# Nanobody design against a SnoaL-like domain-containing protein

Target, a SnoaL-like domain-containing protein (possibly one domain of it): MTTQTQTMTTKEVADKLVGLCREGKFKEATESLYSDEIVSMEAGAPPGGSREAKGLKAVKEKGEWWEANHEVHSATVEGPLVAGSHFACTFKLDVTFKPQNRRFVMEEVAVYKVVDGKVVYEEFFYNM

Starting nanobody (VHH): QVQLQESGGGLVQAGGSLRLSCAGSGRFSGRFILAWFRQAPGKEREFVSSILWSDDDAVYRDSVKGRFTIARDNAANAVYLQMNSLKPEDTAVYYCAALDIKFPHEYWGQGTQVTVSS

A model of the two together, with the target as the first chain:
């Protein structure tokens, strides 16, 4: 009850997240840095679906599907840009989408909110 | 909720040509890969060609390279497969598919029969 772990600052969370993503360790970033109450927002919804995923289970399942279906050849991450409890970065991922053996470059801006040393909100911005 | 409808199949003599069309009921997302697959009787469904909706980059099964051309028409919300120099081995039901690279969703048409006679 009274034991308290040192809470990471927004900058410390941002630096860890960016560092792991540069190494392609996306699952590790989610597992170590995300709140159980995470809300994830994609730029577009699947037909008949939602842009939003609520809760760590849903976000982890989305990420697991993505990692199972993509081979990451390189990851370039710019940032972090930190302001208050928020930070932003860009992702440029050279990937192969395995079901079609299709190679392309995925580019996104990501914005994150940090509360009590954990990511509680993420939003991705990309063109189709 | 995306519905795909193929058309343009039929009976054609070897050496002939056909153009398949696949129209979507809703606008395709730039994150979609639009693809043609085919299935001959007693065989597994096999990849024929695909195109990334956002950048016209196309890929072909080796046995159809130089004979088949995939193309997209953004205004018509459609993808086409131009099939030239057809062979009896190309006889199959041809399926259009839309594959989402961000979400575990795939959409398939009902298929259109292509029969190539000697």
């Amino acid at each position: 009850m009274t034991t308290q772990t040192q809470t990471m600052t927004t900058k410390e969370v941002a630096d860890k997240l960016v560092g792991l993503c540069r190494e392609g360790k996306f699952k590790e970033a989610t597992e170590s840095l995300y709140s159980d109450e995470i809300v994830s927002m994609e730029a577009g919804a699947p037909p008949g679906g939602s842009r939003e995923a609520k809760g760590l289970k849903a976000v982890k399942e989305k990420g697991e599907w993505w990692e199972a279906n993509h081979e990451v050849h390189s990851a370039t991450v710019e940032g972090p840009l930190v302001a208050g409890s928020h930070f932003a970065c860009t992702f440029k991922l050279d990937v192969t989408f395995k079901p079609q053996n299709r190679r392309f470059v995925m580019e996104e801006v990501a914005v994150y909110k940090v509360v009590d040393g954990k990511v509680v909100y993420e939003e991705f911005f990309y063109n189709m | 909720q995306v519905q795909l409808q193929e058309s343009g199949g039929g009976l054609v003599q070897a050496g002939g040509s056909l153009r398949l069309s696949c129209a979507g009921s809703g606008r395709f997302s730039g994150r979609f890969i639009l693809a043609w697959f085919r299935q001959a009787p007693g065989k597994e469904r096999e990849f024929v060609s695909s195109i990334l909706w956002s950048d016209d980059d196309a890929v072909y099964r080796d046995s159809v390279k130089g004979r088949f051309t995939i193309a997209r028409d953004n205004a018509a919300n459609a993808v086409y497969l131009q099939m030239n120099s057809l062979k009896p081995e190309d006889t199959a039901v041809y399926y259009c598919a839309a594959l989402d690279i961000k979400f575990p969703h795939e959409y398939w048409g009902q298929g259109t029969q292509v029969t190539v006679s000697s």

The site combines a hydrophobic patch on the target's strands (F97, F104, M106) with H70, the helix residue W65 and the acidic pair E42 and E108. Target Q100 and R102 offer polar groups, while loops supply P46, P47 and Y126.

The starting nanobody engages much of this through CDR3. Its I101 lies on the hydrophobic patch, K102 forms salt bridges with the acidic pair, and P104 rests on target W65. CDR2 meets target R102, and the binder's N-terminus lies against target P47. Numbering runs sequentially along each chain and follows no antibody scheme.

All structures and effects on binding here are a prediction model's plausible estimates, not measurements. Each step mutates the current lead, the best design up to that point.

## CDR3 and the CDR2 edge

Step 1 makes I101V and F103V in CDR3, and predicted binding stays about the same. V101 keeps the isoleucine's backbone hydrogen bond to target H70 and its contacts with the hydrophobic patch. V103 stays against target E42 but trades P46 for K62. Elsewhere, binder R31 gains contacts with target M106 and E107, while binder I33 and the backbone of S50 let go of target R102. These gains and losses may offset one another. The starting design remains the current lead.

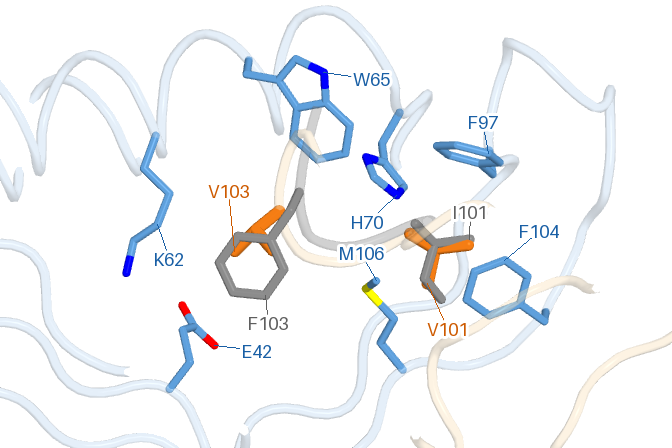
I101V and F103V near target E42, K62, H70, F97, F104 and M106, with old side chains in gray, new ones in orange and target residues in blue. Here and below, any dashes link polar atoms that lie close in one sampled model; the text goes by what most predictions agree on, which may be fewer bonds.

Step 2 combines S50P and L52R in CDR2 and is predicted to diminish binding sharply. In the current lead, the backbone of S50 hydrogen-bonds to target R102, and L52 grazes target R102 and F104. The mutant cannot be placed reliably on the target, so any explanation is an inference: proline may distort the start of CDR2, and the new arginine may be repelled by target R102.

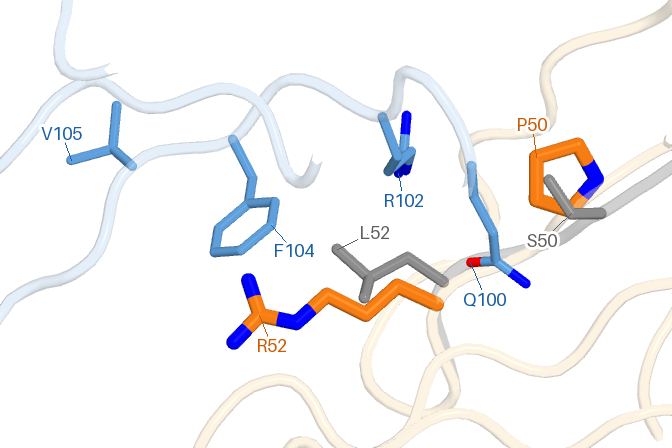
S50P and L52R beside target Q100, R102, F104 and V105.

In step 3, D55Y in CDR2 and P104L in CDR3 are together predicted to diminish binding greatly. Binder D55 has no consistent partner on the target, whereas P104 sits against target W65. Proline both stacks well on aromatic rings and stiffens a loop, so its removal is a plausible cause. However, the mutant yields no dependable structure of the complex, and D55Y cannot be ruled out.

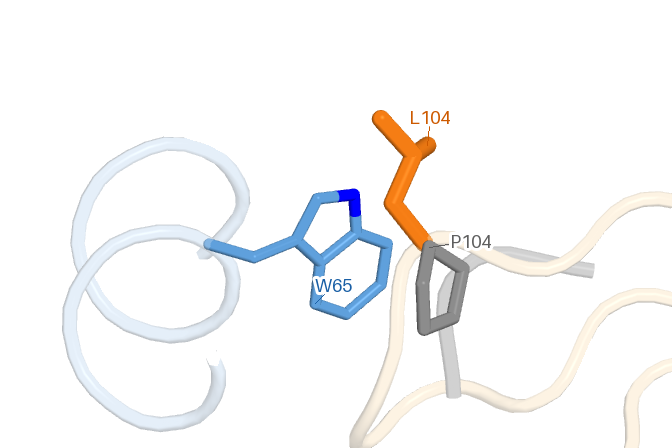
P104L next to target W65.

Step 4, A58W in CDR2, leaves predicted binding essentially unchanged. Tryptophan, like alanine, only skims target R102, and the backbone bond from binder S50 to that arginine is lost. The larger ring apparently finds little useful surface, and it is not kept.

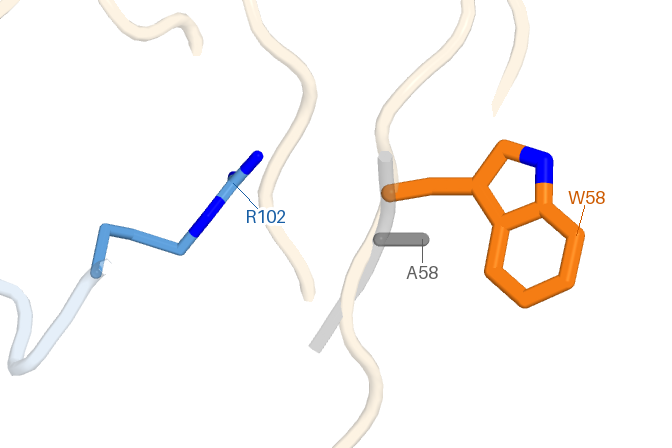
A58W alongside target R102.

Step 5 pairs D57Q in CDR2 with D100L in CDR3, and binding is predicted to diminish steeply. Before the change, binder D57 has a backbone hydrogen bond to target R102, and binder D100 makes only glancing contact with target W65 and F97. No trustworthy binding arrangement emerges afterward. Either aspartate might help shape its loop, but the contacts do not settle the cause.

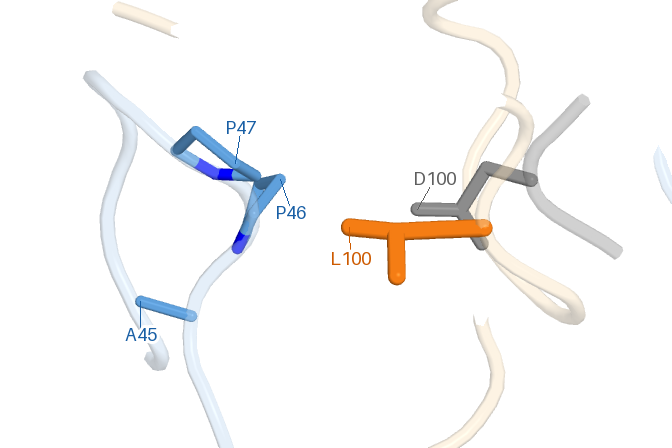
D100L with target A45, P46 and P47.

## Around the target's F97, R102 and F104

Step 6 introduces R31S in CDR1 and I101T in CDR3, a pair predicted to boost binding strongly. S31 gives up the arginine's hydrogen bond to the backbone of target A45 and just brushes target Y126. T101 retains the backbone bond to target H70 and the packing with F97 and F104, but leaves M106. Binder L52 now settles against target R102 and binder L99 against target F97, while the backbone bond from binder S50 is lost.

Removing a long, charged side chain may let the loops seat better, and threonine keeps isoleucine's branched shape in a smaller, more polar form. Neither mutation is tested alone, so the credit belongs to the pair. This design becomes the current lead.

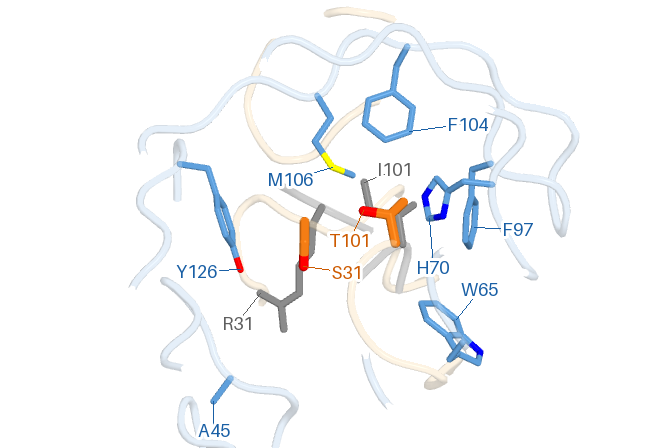
R31S and I101T among target A45, H70, F97, F104, M106 and Y126.

Step 7 tries L52V and V59I in CDR2, with no appreciable change in predicted binding. The shorter V52 holds on to target F104 but no longer reaches R102, while I59 lies against that arginine as valine did. Binder L99 also slips off target F97. These modest aliphatic swaps seem tolerated, but they are not carried forward.

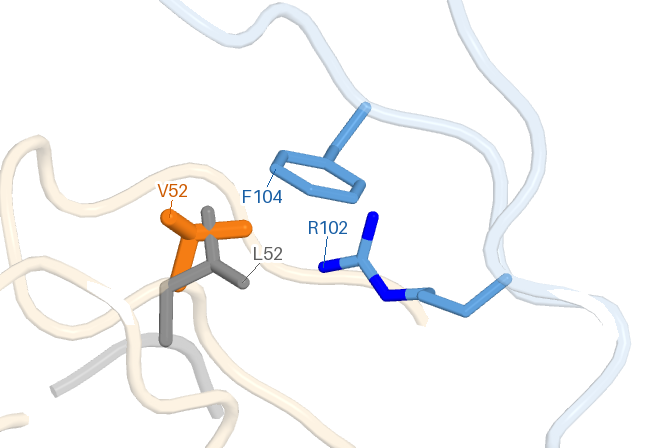
L52V beside target R102 and F104.

With S50Y in CDR2 and H105L in CDR3, step 8 is predicted to diminish binding severely. In the current lead, S50 has a hydrogen bond to target R102, and H105 leans on target P46. The mutant's position on the target is too uncertain to interpret. Tyrosine may be too large for the serine's place, or the histidine ring may be missed. Both replacements of S50 so far accompany large predicted losses, although each comes with another mutation.

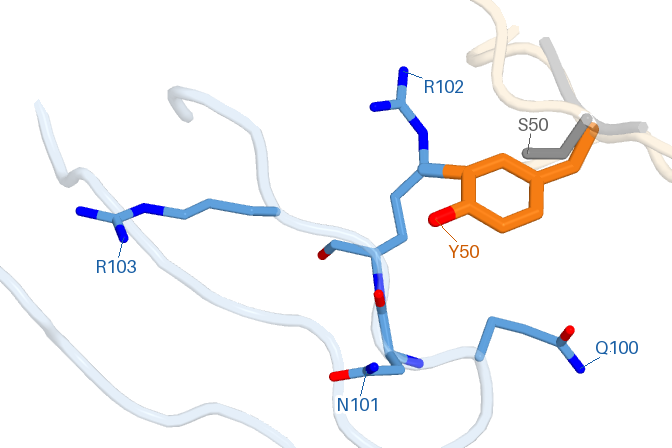
S50Y near target Q100, N101, R102 and R103.

Step 9 is the single CDR3 mutation L99I, which is predicted to boost binding. Leucine contacts target F97, and isoleucine contacts both F97 and Q100. The gain comes even though binder I33 loses target F97 and binder K102 loses target M106. Since the two side chains are isomers, shape is the likely reason: branching closer to the backbone seems to suit this spot. I99 joins the current lead.

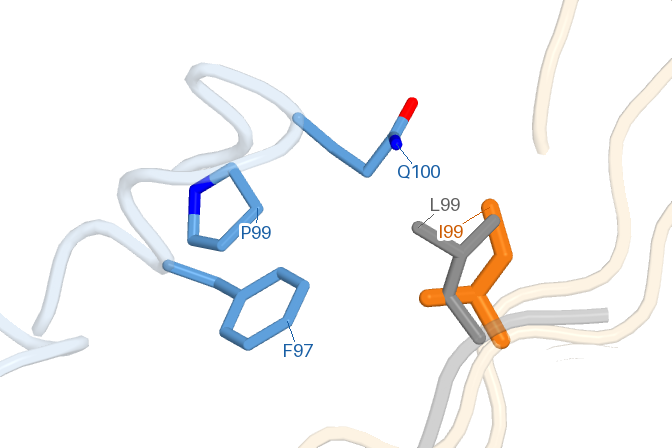
L99I with target F97, P99 and Q100.

Step 10 makes I99R and Y107H, both in CDR3, and is predicted to diminish binding. R99 still meets target F97 and Q100 and adds P99. H107 keeps the tyrosine's faint contact with target P47 but not with P46, and binder V2 also leaves P47. New packing by binder I33 and F103 does not compensate. Placing a charge against a phenylalanine may cost too much hydration, or the looser hold on the target's prolines may be responsible. The current lead stands.

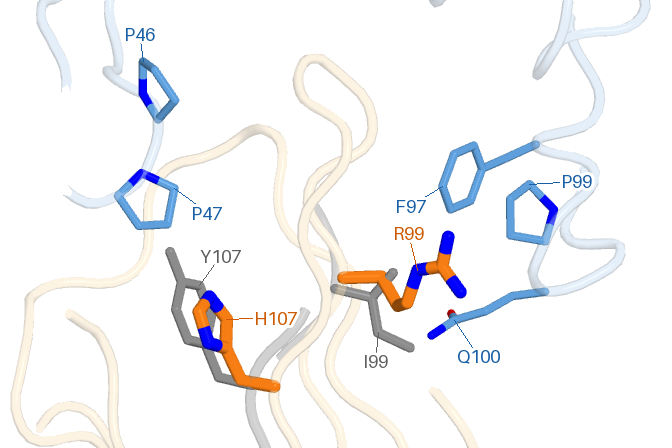
I99R and Y107H with target P46, P47, F97, P99 and Q100.

## CDR1 and the target's C-terminal loop

In step 11, S29Y in CDR1 and P104W in CDR3 are predicted to diminish binding. Y29 extends the serine's contact with target M128 to G44 and Y126, and W104 adds target F97 and P99 to W65. Meanwhile, the hydrogen bonds from binder T101 to target H70 and from binder S50 to target R102 disappear, as does the contact of binder V2 with target P47. The large rings may gain surface by pushing the nanobody out of register. Neither is retained.

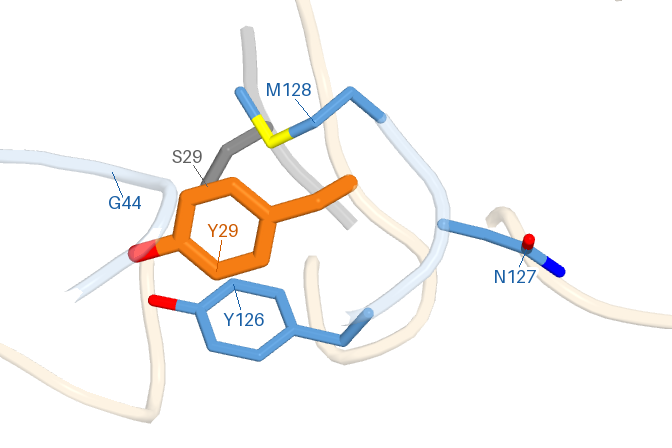
S29Y near target G44, Y126, N127 and M128.

G30W in CDR1, the only mutation in step 12, is predicted to diminish binding. The glycine forms a backbone-to-backbone hydrogen bond with target N127. Tryptophan spreads across target Y126, N127 and M128, but that bond is gone. Glycine can adopt backbone angles unfavorable to other residues, which may be what allows the two chains to pair here. The current lead keeps G30.

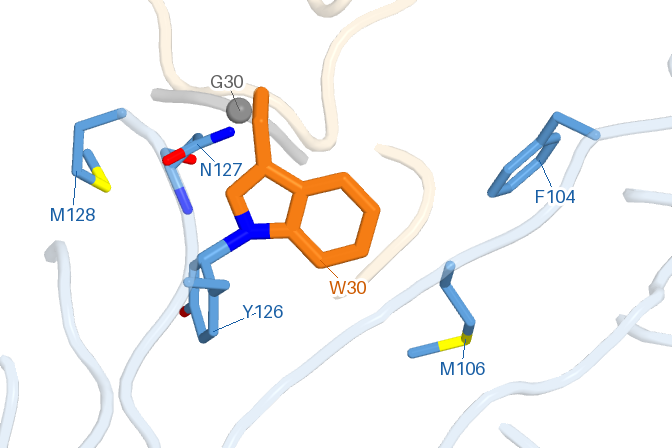
G30W with target F104, M106, Y126, N127 and M128.

Step 13 combines G30H and I33Y in CDR1, and the pair is predicted to diminish binding by a wide margin. H30 touches target N127 and M128 but, like tryptophan, lacks the backbone bond. Y33 keeps the isoleucine's contact with target R102 and adds F97 and F104. Binder K102 loses its salt bridge to target E42, binder S29 leaves target M128, and binder L52 leaves target R102. The result fits a preference for glycine at position 30, and the tyrosine may add crowding, though its share is not isolated.

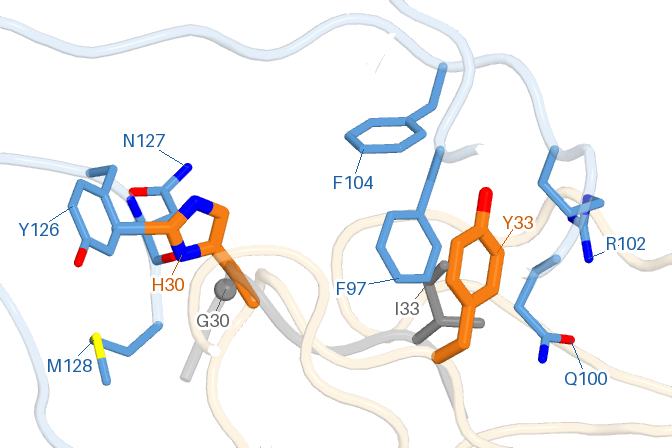
G30H and I33Y among target F97, R102, F104, N127 and M128.

Step 14 brings S31F in CDR1 and F103L in CDR3, which together are predicted to boost binding. Where serine hardly reaches target Y126, F31 lies against both Y126 and M106, good partners for an aromatic ring. L103 keeps the contact with target E42 and adds K62. Binder K102 gives up target Y126, but binder Q1, S29 and I33 gain target P47, Y126 and Q100, respectively.

Valine at position 103 also reaches target K62 in step 1 without a net gain, which hints at a role for F31, but the two mutations are not separated. Both pass into the current lead.

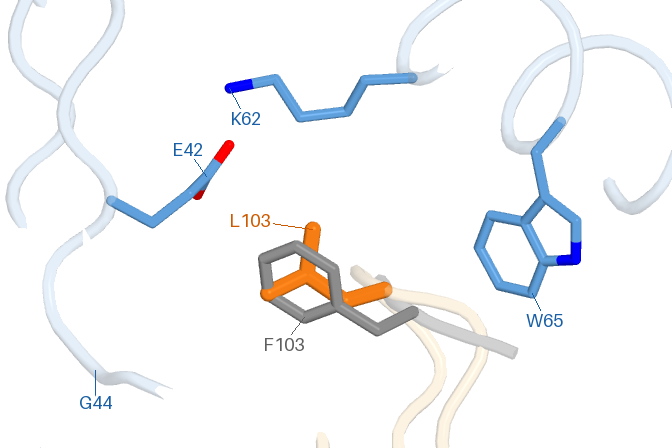
F103L beside target E42, G44, K62 and W65.

Step 15, R27L in CDR1, has little effect on predicted binding. Both side chains make only marginal contact with target M128, suggesting that charge matters little at this peripheral position. The current lead keeps R27.

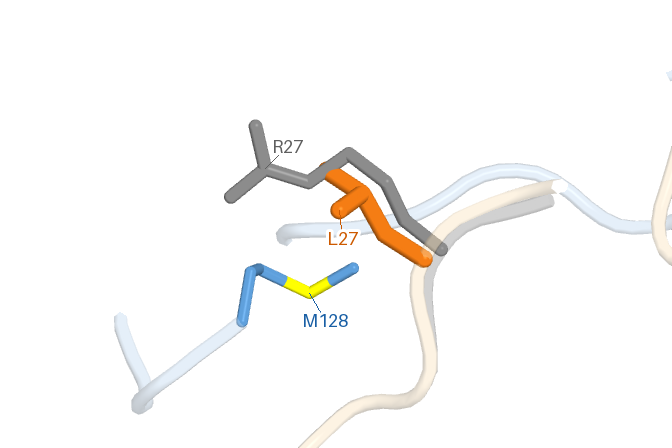
R27L near target M128.

## The whole interface

The best design overall is the one from step 14. It differs from the start by R31F, L99I, I101T and F103L, and is predicted to bind far better, with a confidently modelled interface.

Final nanobody: QVQLQESGGGLVQAGGSLRLSCAGSGRFSGFFILAWFRQAPGKEREFVSSILWSDDDAVYRDSVKGRFTIARDNAANAVYLQMNSLKPEDTAVYYCAAIDTKLPHEYWGQGTQVTVSS

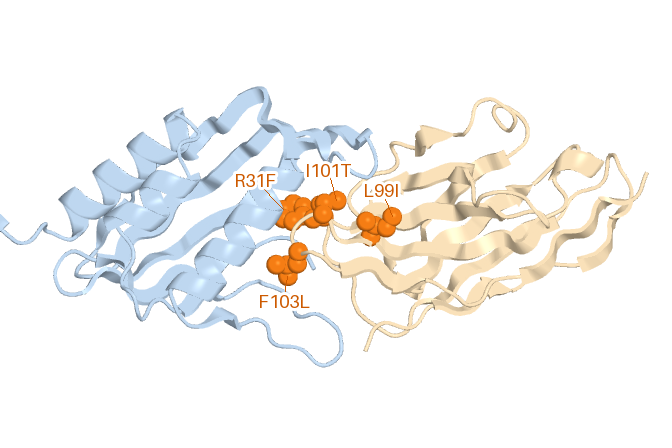
The final complex, with the target in pale blue, the binder in pale orange and the side chains that differ from the start as orange spheres.

The predictions favor a CDR3 with compact, branched side chains on the target's aromatic patch: I99 against target F97 and Q100, and T101 against target F97 and F104 with its backbone bonded to H70. Binder K102, never mutated here, supplies a positive charge for target E42 and E108. Binder L103 meets target E42 and K62, while the rings of binder P104 and H105 rest on target W65 and P46.

In CDR1, the favored arrangement is glycine at 30 for backbone pairing with target N127, phenylalanine at 31 for target M106 and Y126, and isoleucine at 33. In CDR2, it is a small hydrogen-bonding residue at 50 and medium aliphatic residues at 52 and 59, gathered with D57 around target R102.

The predictions argue against replacing binder G30 with a bulky residue. On the weaker evidence of paired mutations, they also discourage proline at 50, arginine at 52 or 99, large aromatics at 29, 33, 50 or 104, and removing D57 and D100 together. Extra contact area tends not to help predicted binding when it costs the hydrogen bonds to target H70 and N127 or the salt bridge to target E42.